# Side-chain substitutions in a minibinder against a stress-response A/B barrel protein

Target, a bacterial stress-response A/B barrel domain-containing protein: MIRHIVLFRFKPGVSWDDPRALEAEGMAAKVGGEVPDLQEWSTGRNISTRPIAYDFAVIGLLEDEAALDRYLVHPFHQEAIRKWREISEWVIADLEE

Starting binder, 63 residues: QNPYVMNPDDPESRLRRKRTAIAAAEVISEMAKERGNKKISEEQIAEVVDKVADKVEEMEAAQ

The site is a sheet of target strands bearing the hydrophobic residues Ile5, Leu7, Ile59 and Val91, together with a loop that includes Ile47, Arg50 and Ile52. The binder covers it with two helices and their adjoining loops. All structures and binding outcomes described here are computed predictions, not measurements. Each mutant is made from, and compared with, the best design so far, called the working design.

1. Binder Thr20 to Ser is combined with Glu57 to Asn. Thr20 rests against target Tyr54 and Val91, while Glu57 forms a salt bridge with target Arg50 and touches Ile52. The mutant is strongly disfavored by the calculation. No reliable bound arrangement emerges, so the cause is uncertain: losing a packing methyl group, a negative charge or both could be responsible.

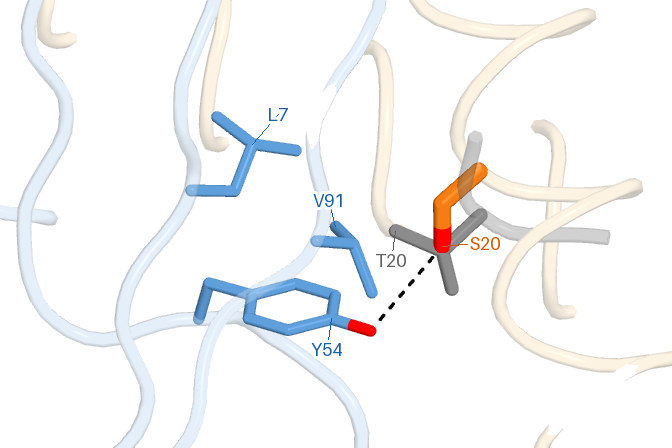
Binder Thr20 to Ser near target Leu7, Tyr54 and Val91, with the old side chain gray, the new one orange and target residues blue. Here and below, any dashes link polar atoms that lie close in one sampled model; the text counts only contacts that most of the models share.

2. Binder Arg16 to Met and Ala46 to Leu alter residues that lie against target Ile52 and Ile47, respectively. The pair is predicted to be very damaging. The binder cannot be placed with confidence. Leucine may crowd the target loop, or the arginine may matter, but the two effects cannot be separated.

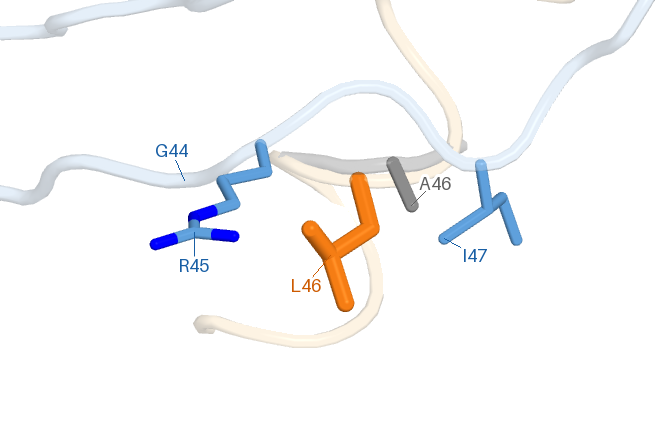
Binder Ala46 to Leu beside target Gly44, Arg45 and Ile47.

3. Asn37 to Leu and Ile40 to Phe change the loop between the binder's helices. Asn37 has no lasting target contact; Ile40 makes a backbone hydrogen bond with target Ser42 and touches Ile59. The calculation strongly favors this mutant, which becomes the working design. Phe40 keeps those contacts, Leu37 gains a backbone hydrogen bond to target Arg3, and the binder's N-terminus picks up contacts. The new side chains may seat the loop better against the sheet, though neither can be credited alone.

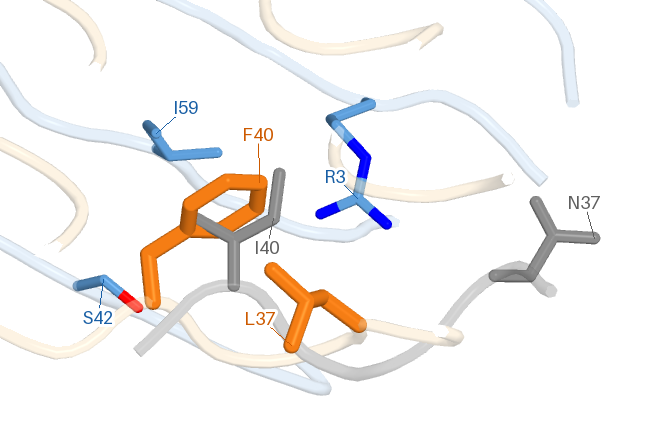
Binder Ile40 to Phe and Asn37 to Leu with target Arg3, Ser42 and Ile59.

4. Binder Ala24 to Phe accompanies Ala46 to Gln. Ala24, in the first helix, just grazes target Ile5 and Leu7, and Ala46 meets target Ile47. This mutant is predicted to be severely damaging, and it yields no dependable model of the complex. A plausible reason is that the space between helix and sheet cannot hold a phenyl ring, although the glutamine may contribute.

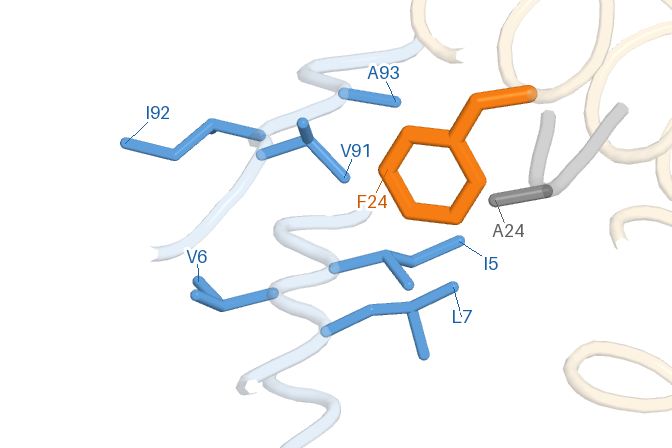
Binder Ala24 to Phe with target Ile5, Leu7, Val91 and Ala93.

5. In the binder's second helix, Val49 to Ile is paired with Asp54 to Ala. Val49 contacts target Asn46 and Tyr54, and Asp54 forms a salt bridge with target Arg50. The pair is predicted to be advantageous, and both substitutions are carried forward. Ile49 additionally reaches target Phe56 and Ala57, while Ala54 simply rests against Arg50. Isoleucine's extra carbon probably fills space that valine leaves open.

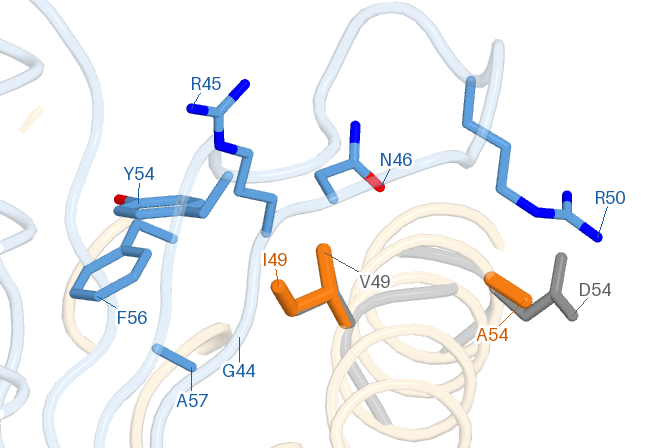
Binder Val49 to Ile and Asp54 to Ala with target Asn46, Arg50, Tyr54, Phe56 and Ala57.

6. Binder Val5 to Asp comes with Glu57 to Asp. Val5 only brushes target Arg85, whereas Glu57 engages target Arg50 and Ile52. Both are predicted to be tolerated together, without gain, so the working design stands. Asp5 has no stable partner, and Asp57 preserves the salt bridge and the packing, which suggests that a shorter acid suffices here.

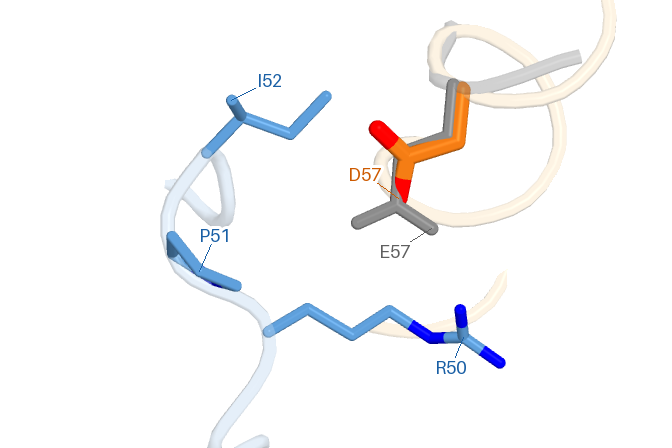
Binder Glu57 to Asp near target Arg50, Pro51 and Ile52.

7. Binder Thr20 to Val and Ala54 to Asp affect contacts with target Tyr54 and Val91, and with target Arg50, respectively. The calculation shows no clear preference, and neither is kept. Val20 packs as threonine does, so the hydroxyl appears dispensable. Asp54 restores its salt bridge without evident benefit, pointing to Ile49 as the likelier source of the gain in mutant 5.

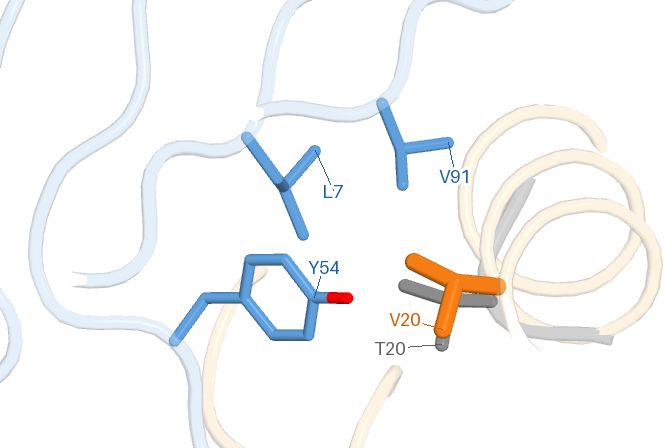
Binder Thr20 to Val with target Leu7, Tyr54 and Val91.

8. Binder Asn2 to Glu is joined by Ile49 to Pro. Asn2 lightly touches target Arg85; Ile49 sits among target Asn46, Tyr54, Phe56 and Ala57. The calculation strongly disfavors the result. Glu2 makes no persistent contact, and Pro49 loses touch with the aromatic residues. Proline also lacks the amide hydrogen that a helix needs, so it probably disturbs the backbone as well as the packing.

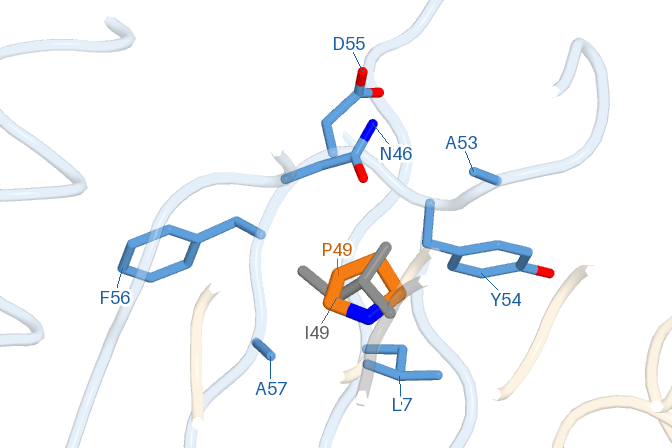
Binder Ile49 to Pro among target Asn46, Tyr54, Phe56 and Ala57.

9. Binder Arg17 to His is tried with Lys38 to Arg. Arg17 leans on target Val91, while Lys38 touches target Glu40 and makes a backbone hydrogen bond with Arg3. The mutant is predicted to be tolerated, leaving the working design unchanged. His17 still meets Val91, and Arg38 adds a salt bridge to target Glu40, a hydrogen bond to Gln39 and packing with Leu61. Such polar contacts may do little more than replace interactions with water.

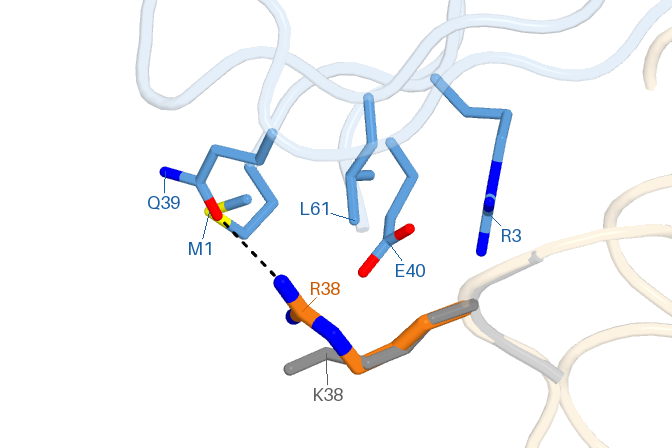
Binder Lys38 to Arg with target Arg3, Gln39, Glu40 and Leu61.

10. Binder Ser29 to Met and Ile49 to Gln replace a residue that skims target Leu95 and the one nestled by target Tyr54 and Phe56. This combination is disfavored by the calculation. Met29 packs more fully against Leu95; Gln49 hydrogen bonds to the backbone of target Gly44 but loses Tyr54. Burying a polar amide probably costs more than the new bond returns.

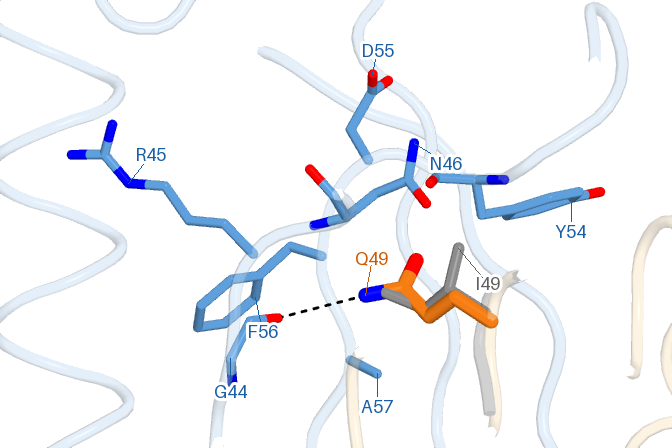
Binder Ile49 to Gln with target Gly44, Asn46, Tyr54, Phe56 and Ala57.

11. Binder Leu37 to Asp is coupled with Asp50 to Tyr. Leu37 has a backbone hydrogen bond to target Arg3, and Asp50 has a hydrogen bond to target Ser48 and a salt bridge with Arg50. The change is predicted to be damaging. Asp37 disengages from the target, while Tyr50 touches Ser48 and hydrogen bonds to Arg50 without pairing with its charge. Either loss could explain the decline.

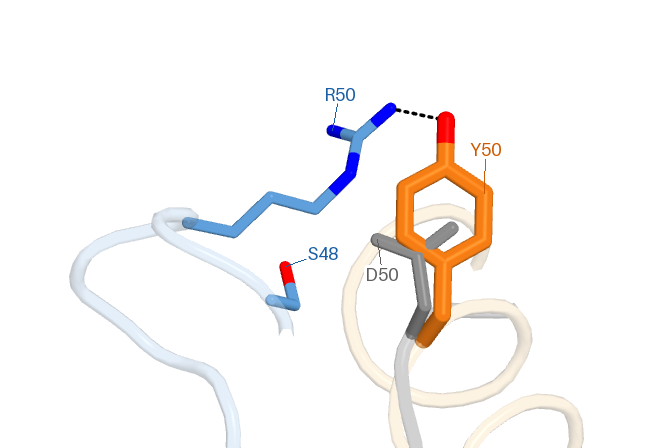
Binder Asp50 to Tyr beside target Ser48 and Arg50.

12. Binder Met6 to Tyr is made alongside Ile28 to Val. Met6 lies on target Trp90, and Ile28 on target Arg3, Ile5 and Ile59. Favored by the calculation, this mutant becomes the working design. Val28 keeps the same partners, and Tyr6 makes a backbone hydrogen bond with target Glu89. Binder Tyr4 engages target Arg9, Pro51 and Ile52 as other N-terminal contacts lapse. A similar shift brings no gain in mutant 9, so the contacts do not clearly explain this result.

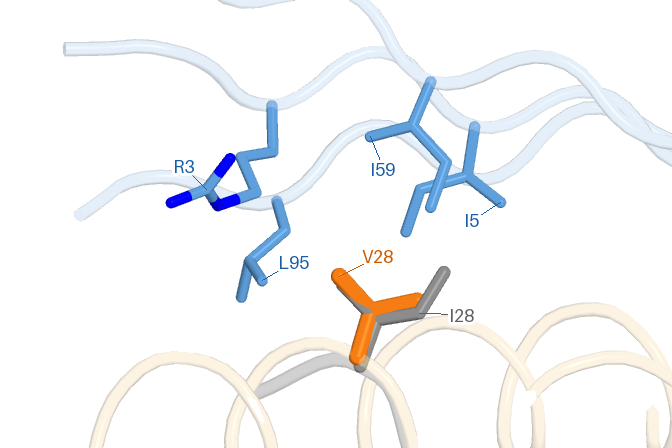
Binder Ile28 to Val with target Arg3, Ile5, Ile59 and Leu95.

13. Binder Lys38 to Trp is combined with Ile49 to Tyr. Lys38 contacts target Arg3, Glu40 and Leu61, and Ile49 occupies the hollow by target Tyr54 and Phe56. The pair is predicted to be highly damaging. No trustworthy placement of the binder results. Tyrosine may overfill a space that suits isoleucine, though the bulky tryptophan could also interfere.

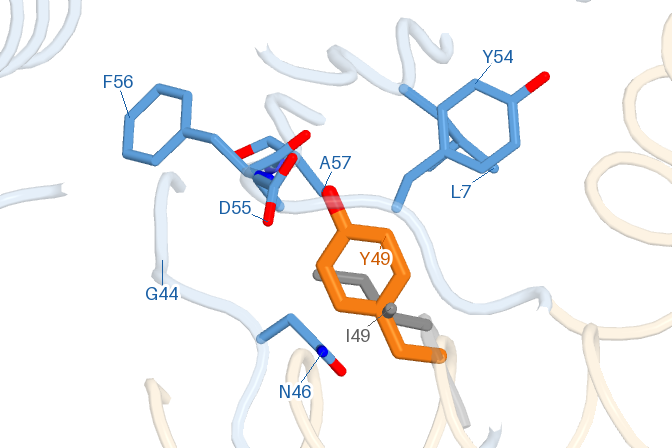
Binder Ile49 to Tyr among target Asn46, Tyr54, Phe56 and Ala57.

14. Binder Ile45 to Val and Glu57 to Asp each remove a carbon. Ile45 covers target Ser42, Thr43, Gly44, Ala57 and Ile59, while Glu57 meets target Arg50 and Ile52. The mutant is predicted to be tolerated but is not adopted. Val45 gives up Ile59, and Asp57 gives up Ile52 while retaining its salt bridge. Those particular contacts seem to contribute little.

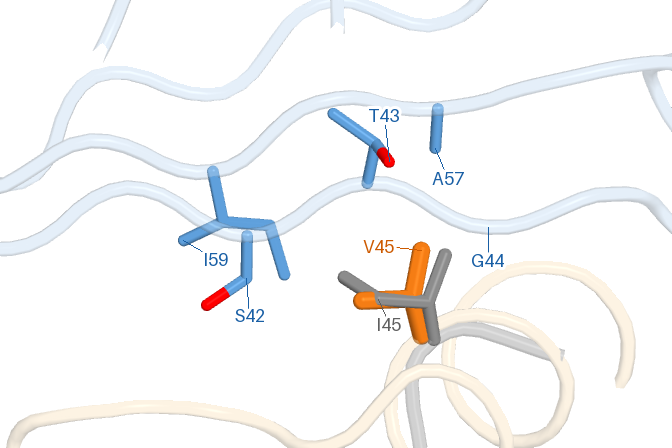
Binder Ile45 to Val with target Ser42, Thr43, Gly44, Ala57 and Ile59.

15. Binder Val5 to Ala accompanies Ile45 to Tyr. Val5 now touches target Pro12, and Ile45 lies across the strands bearing target Ser42 and Ile59. The calculation heavily disfavors this mutant. Ala5 makes only glancing contacts, whereas Tyr45 adds hydrogen bonds to Ser42 and the Ile59 backbone. However, binder Leu37 loses its bond to target Arg3, and binder Ala54 leaves target Arg50. The ring may wedge the surfaces apart despite its added local contacts.

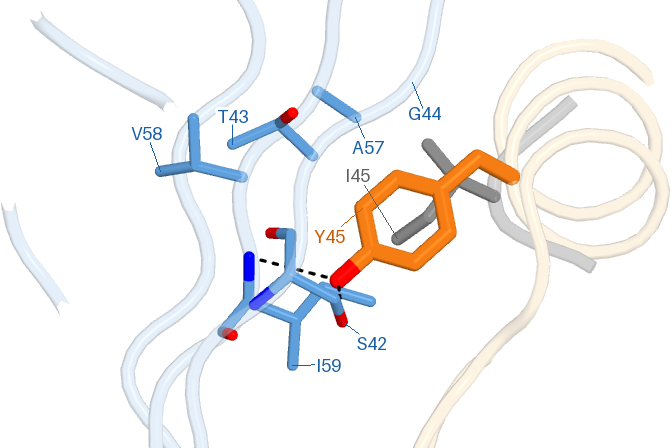
Binder Ile45 to Tyr with target Ser42, Gly44, Val58 and Ile59.

16. Binder Ala46 to Phe is paired with Glu57 to Met. Ala46 touches target Ile47, and Glu57 contacts target Arg50 and Ile52. The predicted effect is neutral, so the working design is retained. Phe46 spreads over target Asn46, Ile47 and Ser48, while Met57 keeps Ile52 without the salt bridge. Gain and loss may cancel, or both may be small. Bulk at binder position 46 is thus unlikely to explain mutants 2 and 4 by itself, and lost charge may not explain mutant 1.

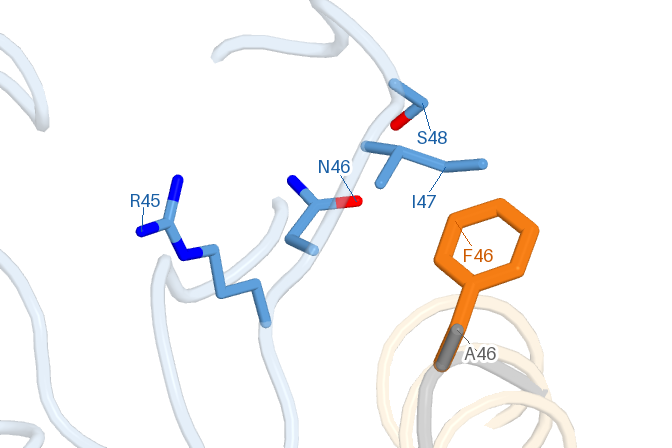
Binder Ala46 to Phe beside target Asn46, Ile47 and Ser48.

The best design overall is mutant 12, which carries Met6 to Tyr, Ile28 to Val, Asn37 to Leu, Ile40 to Phe, Val49 to Ile and Asp54 to Ala. The calculation strongly favors it over the start and models its interface with confidence.

Final binder: QNPYVYNPDDPESRLRRKRTAIAAAEVVSEMAKERGLKKFSEEQIAEVIDKVAAKVEEMEAAQ

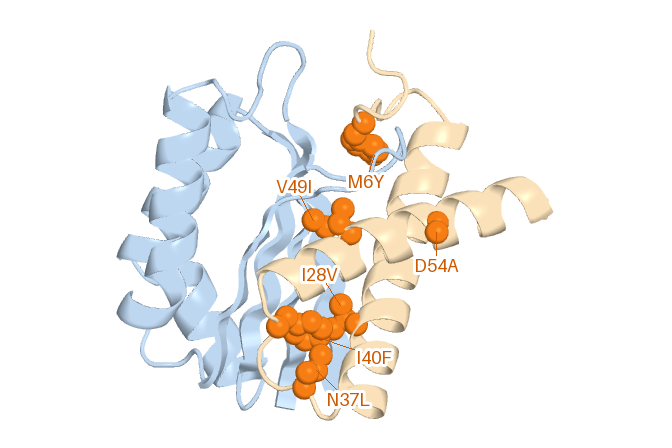
The final complex, with the target pale blue, the binder pale orange and side chains that differ from the start as orange spheres.

Against this target, the predictions favor medium-sized aliphatic side chains where the binder's second helix meets the sheet: isoleucine at position 49, and isoleucine or valine at 45. In the connecting loop they favor Leu37 and Phe40 together, with backbone hydrogen bonds to target Arg3 and Ser42. On the first helix, threonine or valine suits position 20, and Val28 is favored in company with Tyr6 in the N-terminal loop. Near target Arg50, binder Asp50 appears worth keeping, whereas acids at 54 and 57 look more negotiable.

The predictions argue against proline, glutamine or tyrosine at binder position 49, aromatic rings at 24 or 45, and possibly serine at 20 or aspartate at 37. Because the substitutions come in pairs, these preferences are inferences, but together they suggest that a side chain's fit matters more than how many contacts it adds.